# Mutations in a minibinder against spermidine synthase

The target is a bacterial spermidine synthase.

Target sequence: MKAQIYNWHGWCGETEPDRLRAYYLEALAACGFKVLRIAEHYFTPQGYTALFLLAESHFAIHTFPEHSRTYLELSSCVPLPFARFTADFTADTTPNP

Starting binder sequence: GSSDSSGFEEFEREFREFFAELRELAAEAVREGDKERLEIVYLHVKSLLETAKNFGMSDEVIKEAEKLLEEIYELLEAMQ

The two are predicted to dock like this:
């Protein structure tokens, strides 16, 4: 098999679900991914999870508002968009919209 | 919306739609004779299965993902 999966994870400081969803929809598209579907869940007492199904990949968001952090995960079968995403997102910077 | 206690079940239902999408992509790859694309779908489902486990989805969802993996594996073998 020549097909390969590339995995990345990271943390960011943004915890607001609407900001995270909008930011990563644009960021993934800019890297060359195509978003097919989104599944979302709000946990009690707090926390938000989103799963983005991409054409050959998926992206996950899990917020921890009590720690002011958000866990991000990208699993991709396509190397070039993956490399662009990781190069842009390796810094725990500005999820500024 | 959801009624009182069914919010996670709705999330699981939305997640199951991912498997429906991937099943369609697998079928398309088979119709086109594109074994490489089908291998990509196989790995994609395998990665989603790990994600489902990490999010604590039900055993039923996990078993559905495992069944889809087996189905795609059989399709890969049929394409030789």
């Amino acid at each position: 098999m020549k097909a390969q999966i590339y995995n990345w994870h990271g943390w960011c400081g943004e915890t607001e679900p609407d900001r995270l969803r909008a930011y990563y929809l644009e960021a993934l598209a800019a890297c060359g991914f195509k978003v097919l579907r989104i599944a979302e869940h709000y946990f009690t007492p707090q926390g938000y999870t989103a799963l983005f199904l991409l054409a050959e990949s998926h992206f996950a968001i899990h917020t921890f508002p009590e720690h002011s952090r958000t866990y991000l995960e990208l699993s991709s079968c396509v190397p070039l968009p993956f490399a662009r995403f990781t190069a842009d997102f390796t810094a725990d910077t500005t999820p500024n919209p | 919306g959801s009624s009182d206690s069914s919010g996670f079940e709705e999330f699981e239902r939305e997640f199951r739609e991912f498997f429906a999408e991937l099943r369609e992509l697998a079928a398309e790859a088979v119709r086109e004779g594109d074994k490489e694309r089908l291998e990509i779908v196989y790995l994609h489902v395998k990665s989603l299965l790990e994600t489902a486990k990490n999010f604590g989805m039900s055993d039923e969802v996990i078993k559905e993902a495992e069944k889809l993996l087996e189905e795609i594996y059989e399709l890969l073998e049929a394409m030789q």

All structures and binding effects described here are computed predictions, not measurements.

1. The F11N, F15M, S47A variant shows greatly reduced predicted binding compared with its parent, the starting design. In the parent, F11 on the binder's first helix lies against target A39, E40 and H41, F15 meets target L51, and S47 on the second helix hardly reaches the target. The variant cannot be placed reliably. Trading a broad ring for a small amide probably removes important packing, though the mutations are not tested separately.

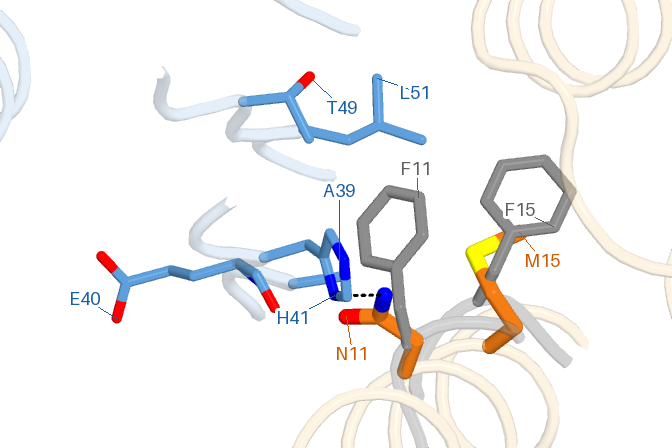
F11N and F15M beside target A39, E40, H41, T49 and L51, with old side chains in gray, new ones in orange and target residues in blue. In every panel, a dashed line is a polar contact in that particular model; the text goes by what most predictions agree on, which may be fewer bonds.

2. In terms of predicted binding, F11N, E39L and L43Q make the binder far inferior to the parent. Binder E39 only grazes the target's N-terminus, but L43 rests on target A3 and Q4. With F11 also gone, nonpolar contacts on both helices give way to polar side chains, which may be why no dependable complex emerges.

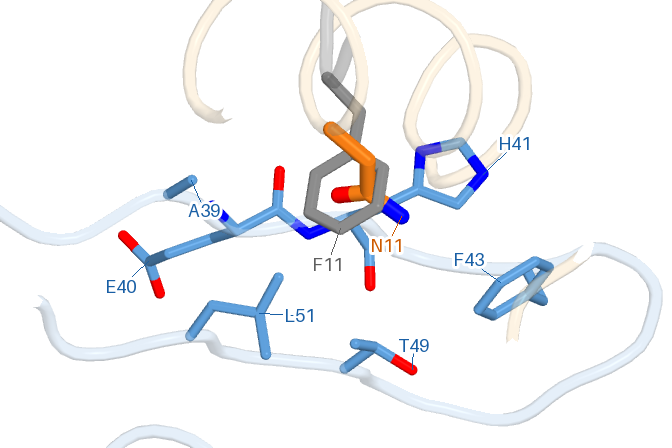
F11N laid onto the parent's pose, near target A39, E40, H41, F43, T49 and L51.

3. Together, E39Y, L48S and F55S sharply weaken predicted affinity. The parent's L48 leans on target H58, and its F55 covers target T49 and L51. The variant has no trustworthy placement, presumably because serine is too short and polar to replace either side chain against these strands.

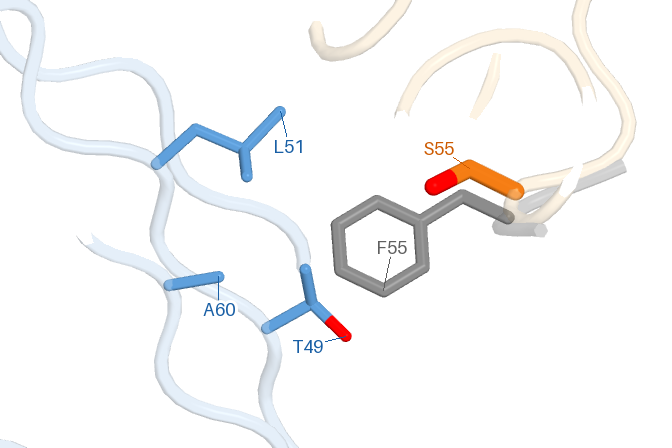
F55S laid onto the parent's pose, near target T49, L51 and A60.

4. The modeled effect of F11P, E14D and L76R is a large drop in target engagement, again with no reliable pose. The ring of binder F11 is lost, and proline is liable to distort the helix. Binder E14 touches target A39 and hydrogen-bonds to the backbone of target E40, which the shorter aspartate may not reach. L76, on the binder's third helix, has no persistent target contact.

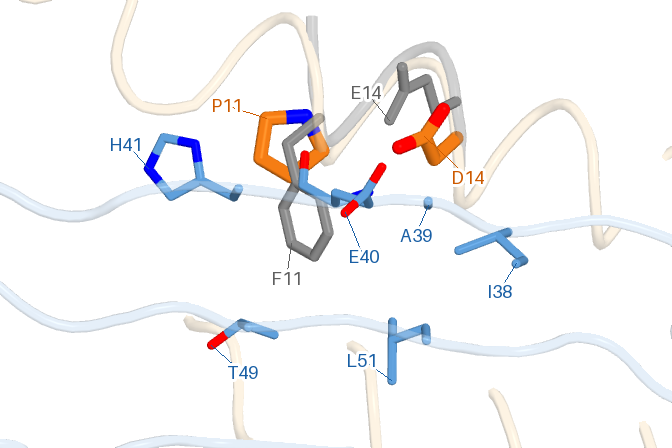
F11P and E14D laid onto the parent's pose, near target A39, E40 and H41.

5. When F8A, E21A and E39R are modeled, the complex is destabilized. Binder A8 scarcely reaches target H41, where F8 rested. Binder A21 gives up the salt bridge to target R37 and most of the packing against target L53, and R39 finds no lasting partner. The binder's own R37 gains a salt bridge to target E56, apparently too little to offset the truncations.

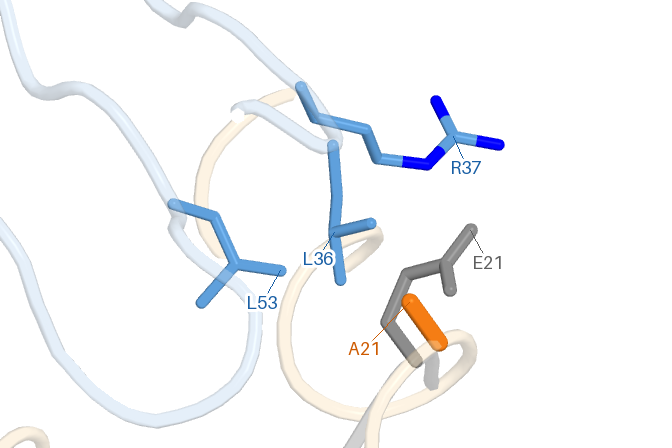
E21A beside target L36, R37 and L53.

6. The G7A, F8Y, I40K variant is predicted to bind about as tightly as the parent. Binder position 7 still only skims target H41, while Y8 keeps the ring contact with that histidine. Binder K40 retains the contact with target C77, plausibly through its aliphatic stem, but loses target E56 despite their opposite charges. The starting design remains the parent.

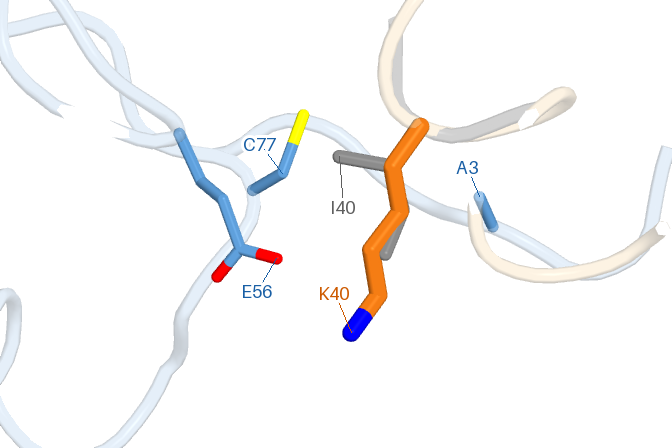
I40K beside target A3, E56 and C77.

7. The F8Y, F18L, S47A variant shows much weaker computed binding. Binder F18 spans neighboring target strands, at R37 to A39 and L51 to L53, whereas leucine keeps only R37, L51 and L53. Binder Y8 stays on target H41, A47 picks up target I5, and L48 takes over from T51 against target L51. Thinner coverage of the strands may be the cost, at least in this sequence background.

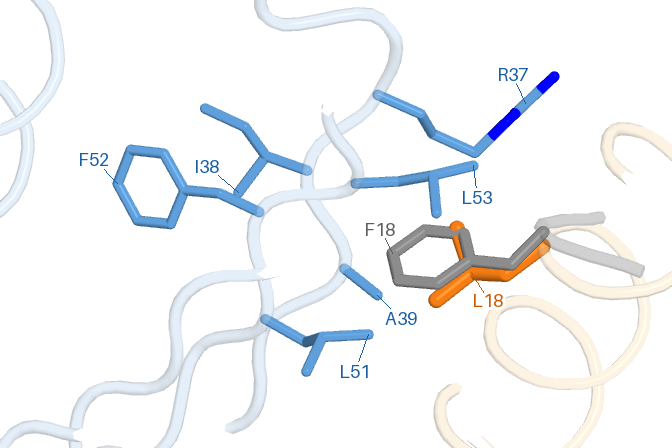
F18L beside target R37, I38, A39, L51, F52 and L53.

8. For binding the target, F11Y, I40K and L43I are expected to leave the binder inferior to the parent. Binder Y11 keeps the phenylalanine's contacts and adds target T49, but binder F55 comes off target T49 and L51, perhaps displaced by the added hydroxyl. Binder K40 again loses target E56, and position 43 moves from target A3 and Q4 to I5, which binder S47 now also meets.

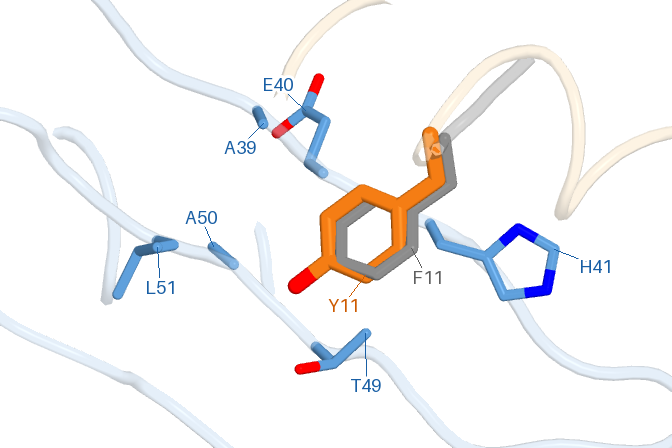
F11Y beside target A39, E40, H41, T49, A50 and L51.

9. Combining F8Y, F15V and E21I greatly improves predicted affinity. Binder I21 cannot form the salt bridge to target R37, yet still lies against R37 and L53. A branched hydrocarbon plausibly suits the surface formed by an arginine stem and a leucine, which the alanine of variant 5 could hardly reach. Binder Y8 stays on target H41, while V15 only brushes target A39 and L51. Elsewhere, binder L43 gains packing with target I5 and T51 with target H58, and F18 loses target F52. No single mutation can take the credit, and all three pass into the new parent.

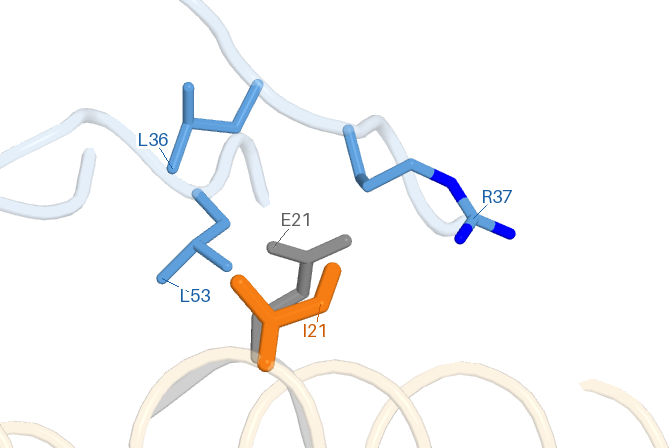
E21I beside target L36, R37 and L53.

10. With G7H, E17K and L48K, predicted target engagement falls far below the parent's, and no convincing pose is found. In this parent, binder G7 makes a backbone hydrogen bond to target H41, E17 pairs with target R37, and L48 sits against target L51 and H58. Lysine at 17 would face a like charge, and lysine at 48 would bring charge into a largely nonpolar contact, so either could contribute.

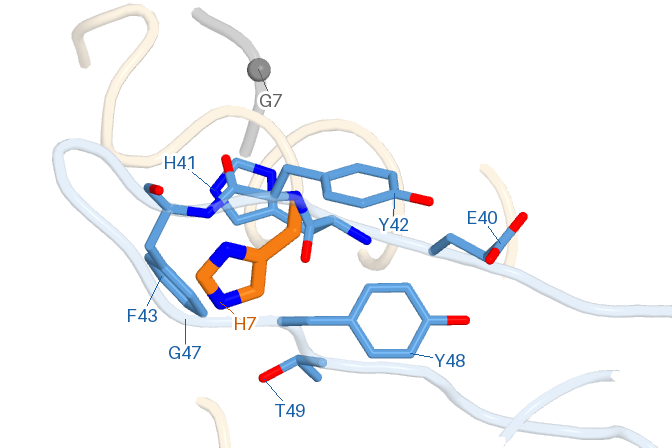
G7H laid onto the parent's pose, near target E40, H41, Y42 and F43.

11. Modeling E17F, F18Y and L25V strongly destabilizes the complex. Binder F17 still touches target R37, but without a salt bridge. Binder Y18 hydrogen-bonds to the backbone of target L54 and keeps only L53 of its former packing partners, while I21 loses target L53 and V25 loses a marginal contact with target A55. Binder E14 turns from the target E40 backbone to target R37. New hydrogen bonds, from the binder's Y8 backbone to target H41 and from its S47 to target S75, seem poor compensation for the lost packing.

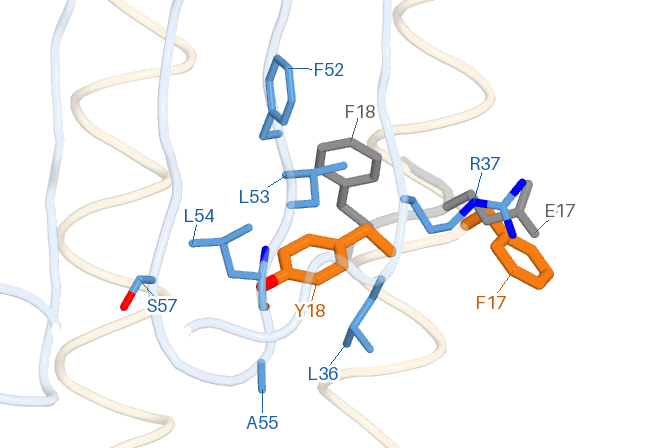
F18Y and E17F beside target R37, L53, L54 and A55.

12. The F18L, H44Q, S47A variant is predicted to bind more tightly than the parent, and replaces it. Where binder H44 hydrogen-bonded to the backbone of target S57, Q44 bonds to the backbone of target L54 and A55 and stays against E56. A flexible amide is well suited to such exposed main chain. Binder L18 holds target R37, A39 and L53 but loses I38 and L51, and A47 makes only glancing contact. Binder L43 gains target C77, and T51 a hydrogen bond to target E73. This design contains every mutation of variant 7, so their effect appears to depend on the accompanying V15, I21 or Q44.

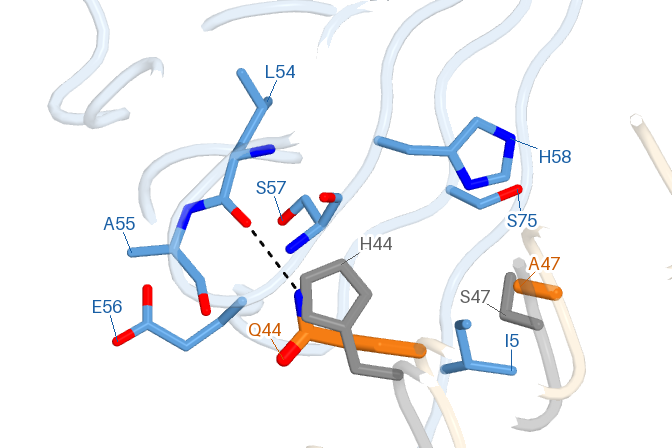
H44Q and S47A beside target I5, L54, A55, E56, S57, H58 and S75.

13. The E14H, E17D, L43S variant shows reduced binding in the model. Binder H14 keeps target A39 but loses the hydrogen bond to the E40 backbone. Binder D17 has the same charge as glutamate, yet seems too short to pair with target R37. Binder S43 trades leucine's packing against target M1, A3, Q4 and C77 for contact with I5 and a hydrogen bond to the A3 backbone. A further bond, from binder E39 to the target M1 backbone, does not rescue it.

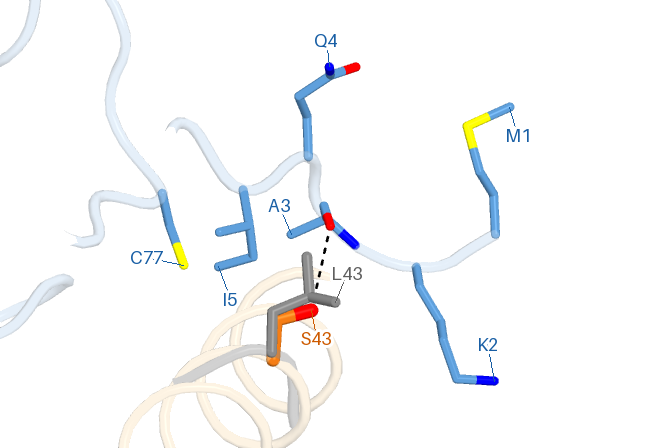
L43S beside target M1, K2, A3, Q4, I5 and C77.

14. In predicted binding, E17N, Q44F and L48I put the binder far behind the parent. No credible pose results, so the explanation rests on the parent's contacts. Binder N17 lacks the charge to pair with target R37, and the F44 ring cannot hydrogen-bond to the backbone of target L54 and A55. The β-branched I48 may also fit less well against target H58.

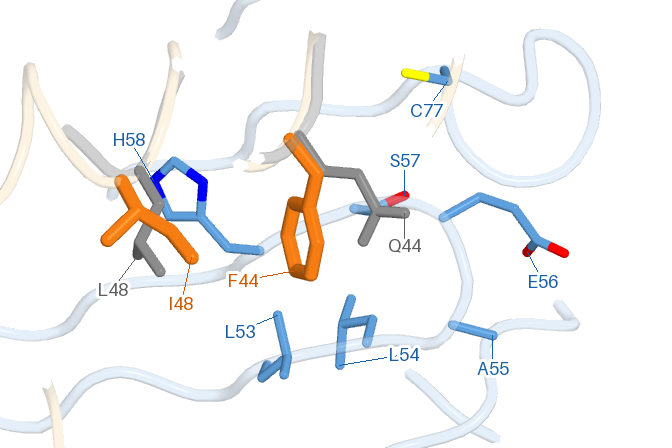
Q44F and L48I laid onto the parent's pose, near target L54, A55, E56 and H58.

15. Introducing G7Q, F11L and L18M weakens predicted affinity. Binder Q7 gains packing and a backbone hydrogen bond with target H41, and M18 recovers target I38 and L51. However, binder L11 touches only target H41, where the ring also covered A39, E40, T49 and L51, and binder E14 swaps its bond to the target E40 backbone for a salt bridge to target R37. The smaller footprint at 11 is a likely contributor, though methionine may share the blame.

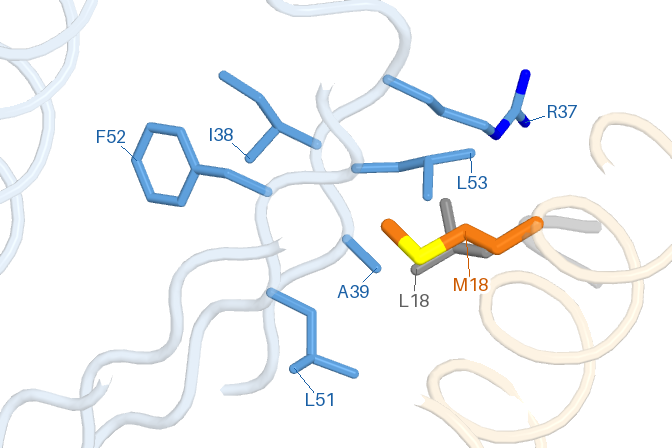
L18M beside target R37, I38, A39, L51, F52 and L53.

16. When G7M, Y8F and L18M are modeled, the complex is less stable than the parent's. Binder M7 only grazes target H41, and F8 keeps H41 but loses the tyrosine's contact with target F43. Binder M18 again broadens its reach, while E17 adds packing with target R37 and L48 with target L51. The contacts do not clearly explain the decline, though losing target F43 or ordering a flexible methionine could matter.

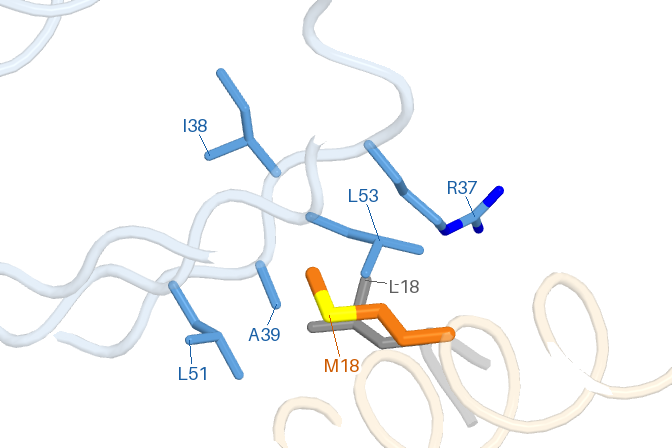
L18M beside target R37, I38, A39, L51 and L53.

The best design overall is variant 12, which carries F8Y, F15V, F18L, E21I, H44Q and S47A. Its interface is modeled with confidence, and it is predicted to bind far better than the starting design.

Final binder sequence: GSSDSSGYEEFEREVRELFAILRELAAEAVREGDKERLEIVYLQVKALLETAKNFGMSDEVIKEAEKLLEEIYELLEAMQ

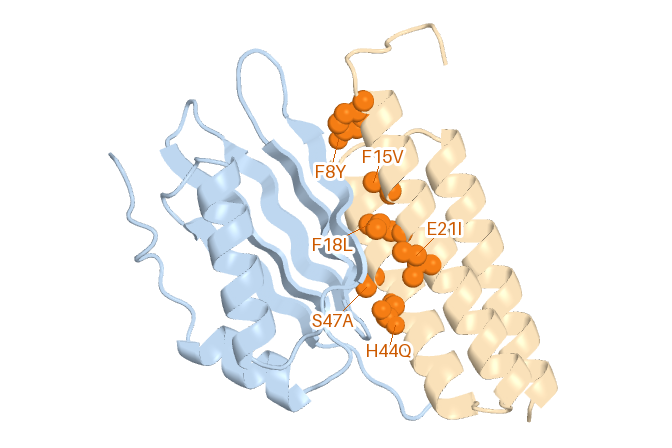
The final complex, with the target in pale blue, the binder in pale orange and side chains that differ from the start as orange spheres.

The predictions favor a binder that covers the target's strands with nonpolar side chains, supported by well-placed polar ones. On the first helix, that means phenylalanine at 11 across target A39 to H41, T49 and L51, tyrosine at 8 against target H41 and F43, and hydrophobic residues at 18 and 21 over target R37 and L53. Leucine at 18 is favored only in the company of V15, I21 and Q44 among the backgrounds tried. Glutamates at 14 and 17 have the reach for the target's E40 backbone and R37 side chain.

On the second helix, the favored arrangement has I40 against target E56 and C77, L43 against the target's N-terminus, and Q44 bonding to the backbone of target L54 and A55. Binder L48 and T51 meet target H58, with T51 also bonding to target E73, and F55 covers target T49, L51, A60 and H62.

Because the mutations come in groups, these preferences are inferences. Still, the predictions argue against replacing F11, putting small or polar residues at binder positions 43, 48 or 55, shortening or removing the acids at 14 and 17, and placing tyrosine at 18 or phenylalanine at 44. They also suggest that an added hydrogen bond or salt bridge often fails to repay lost packing.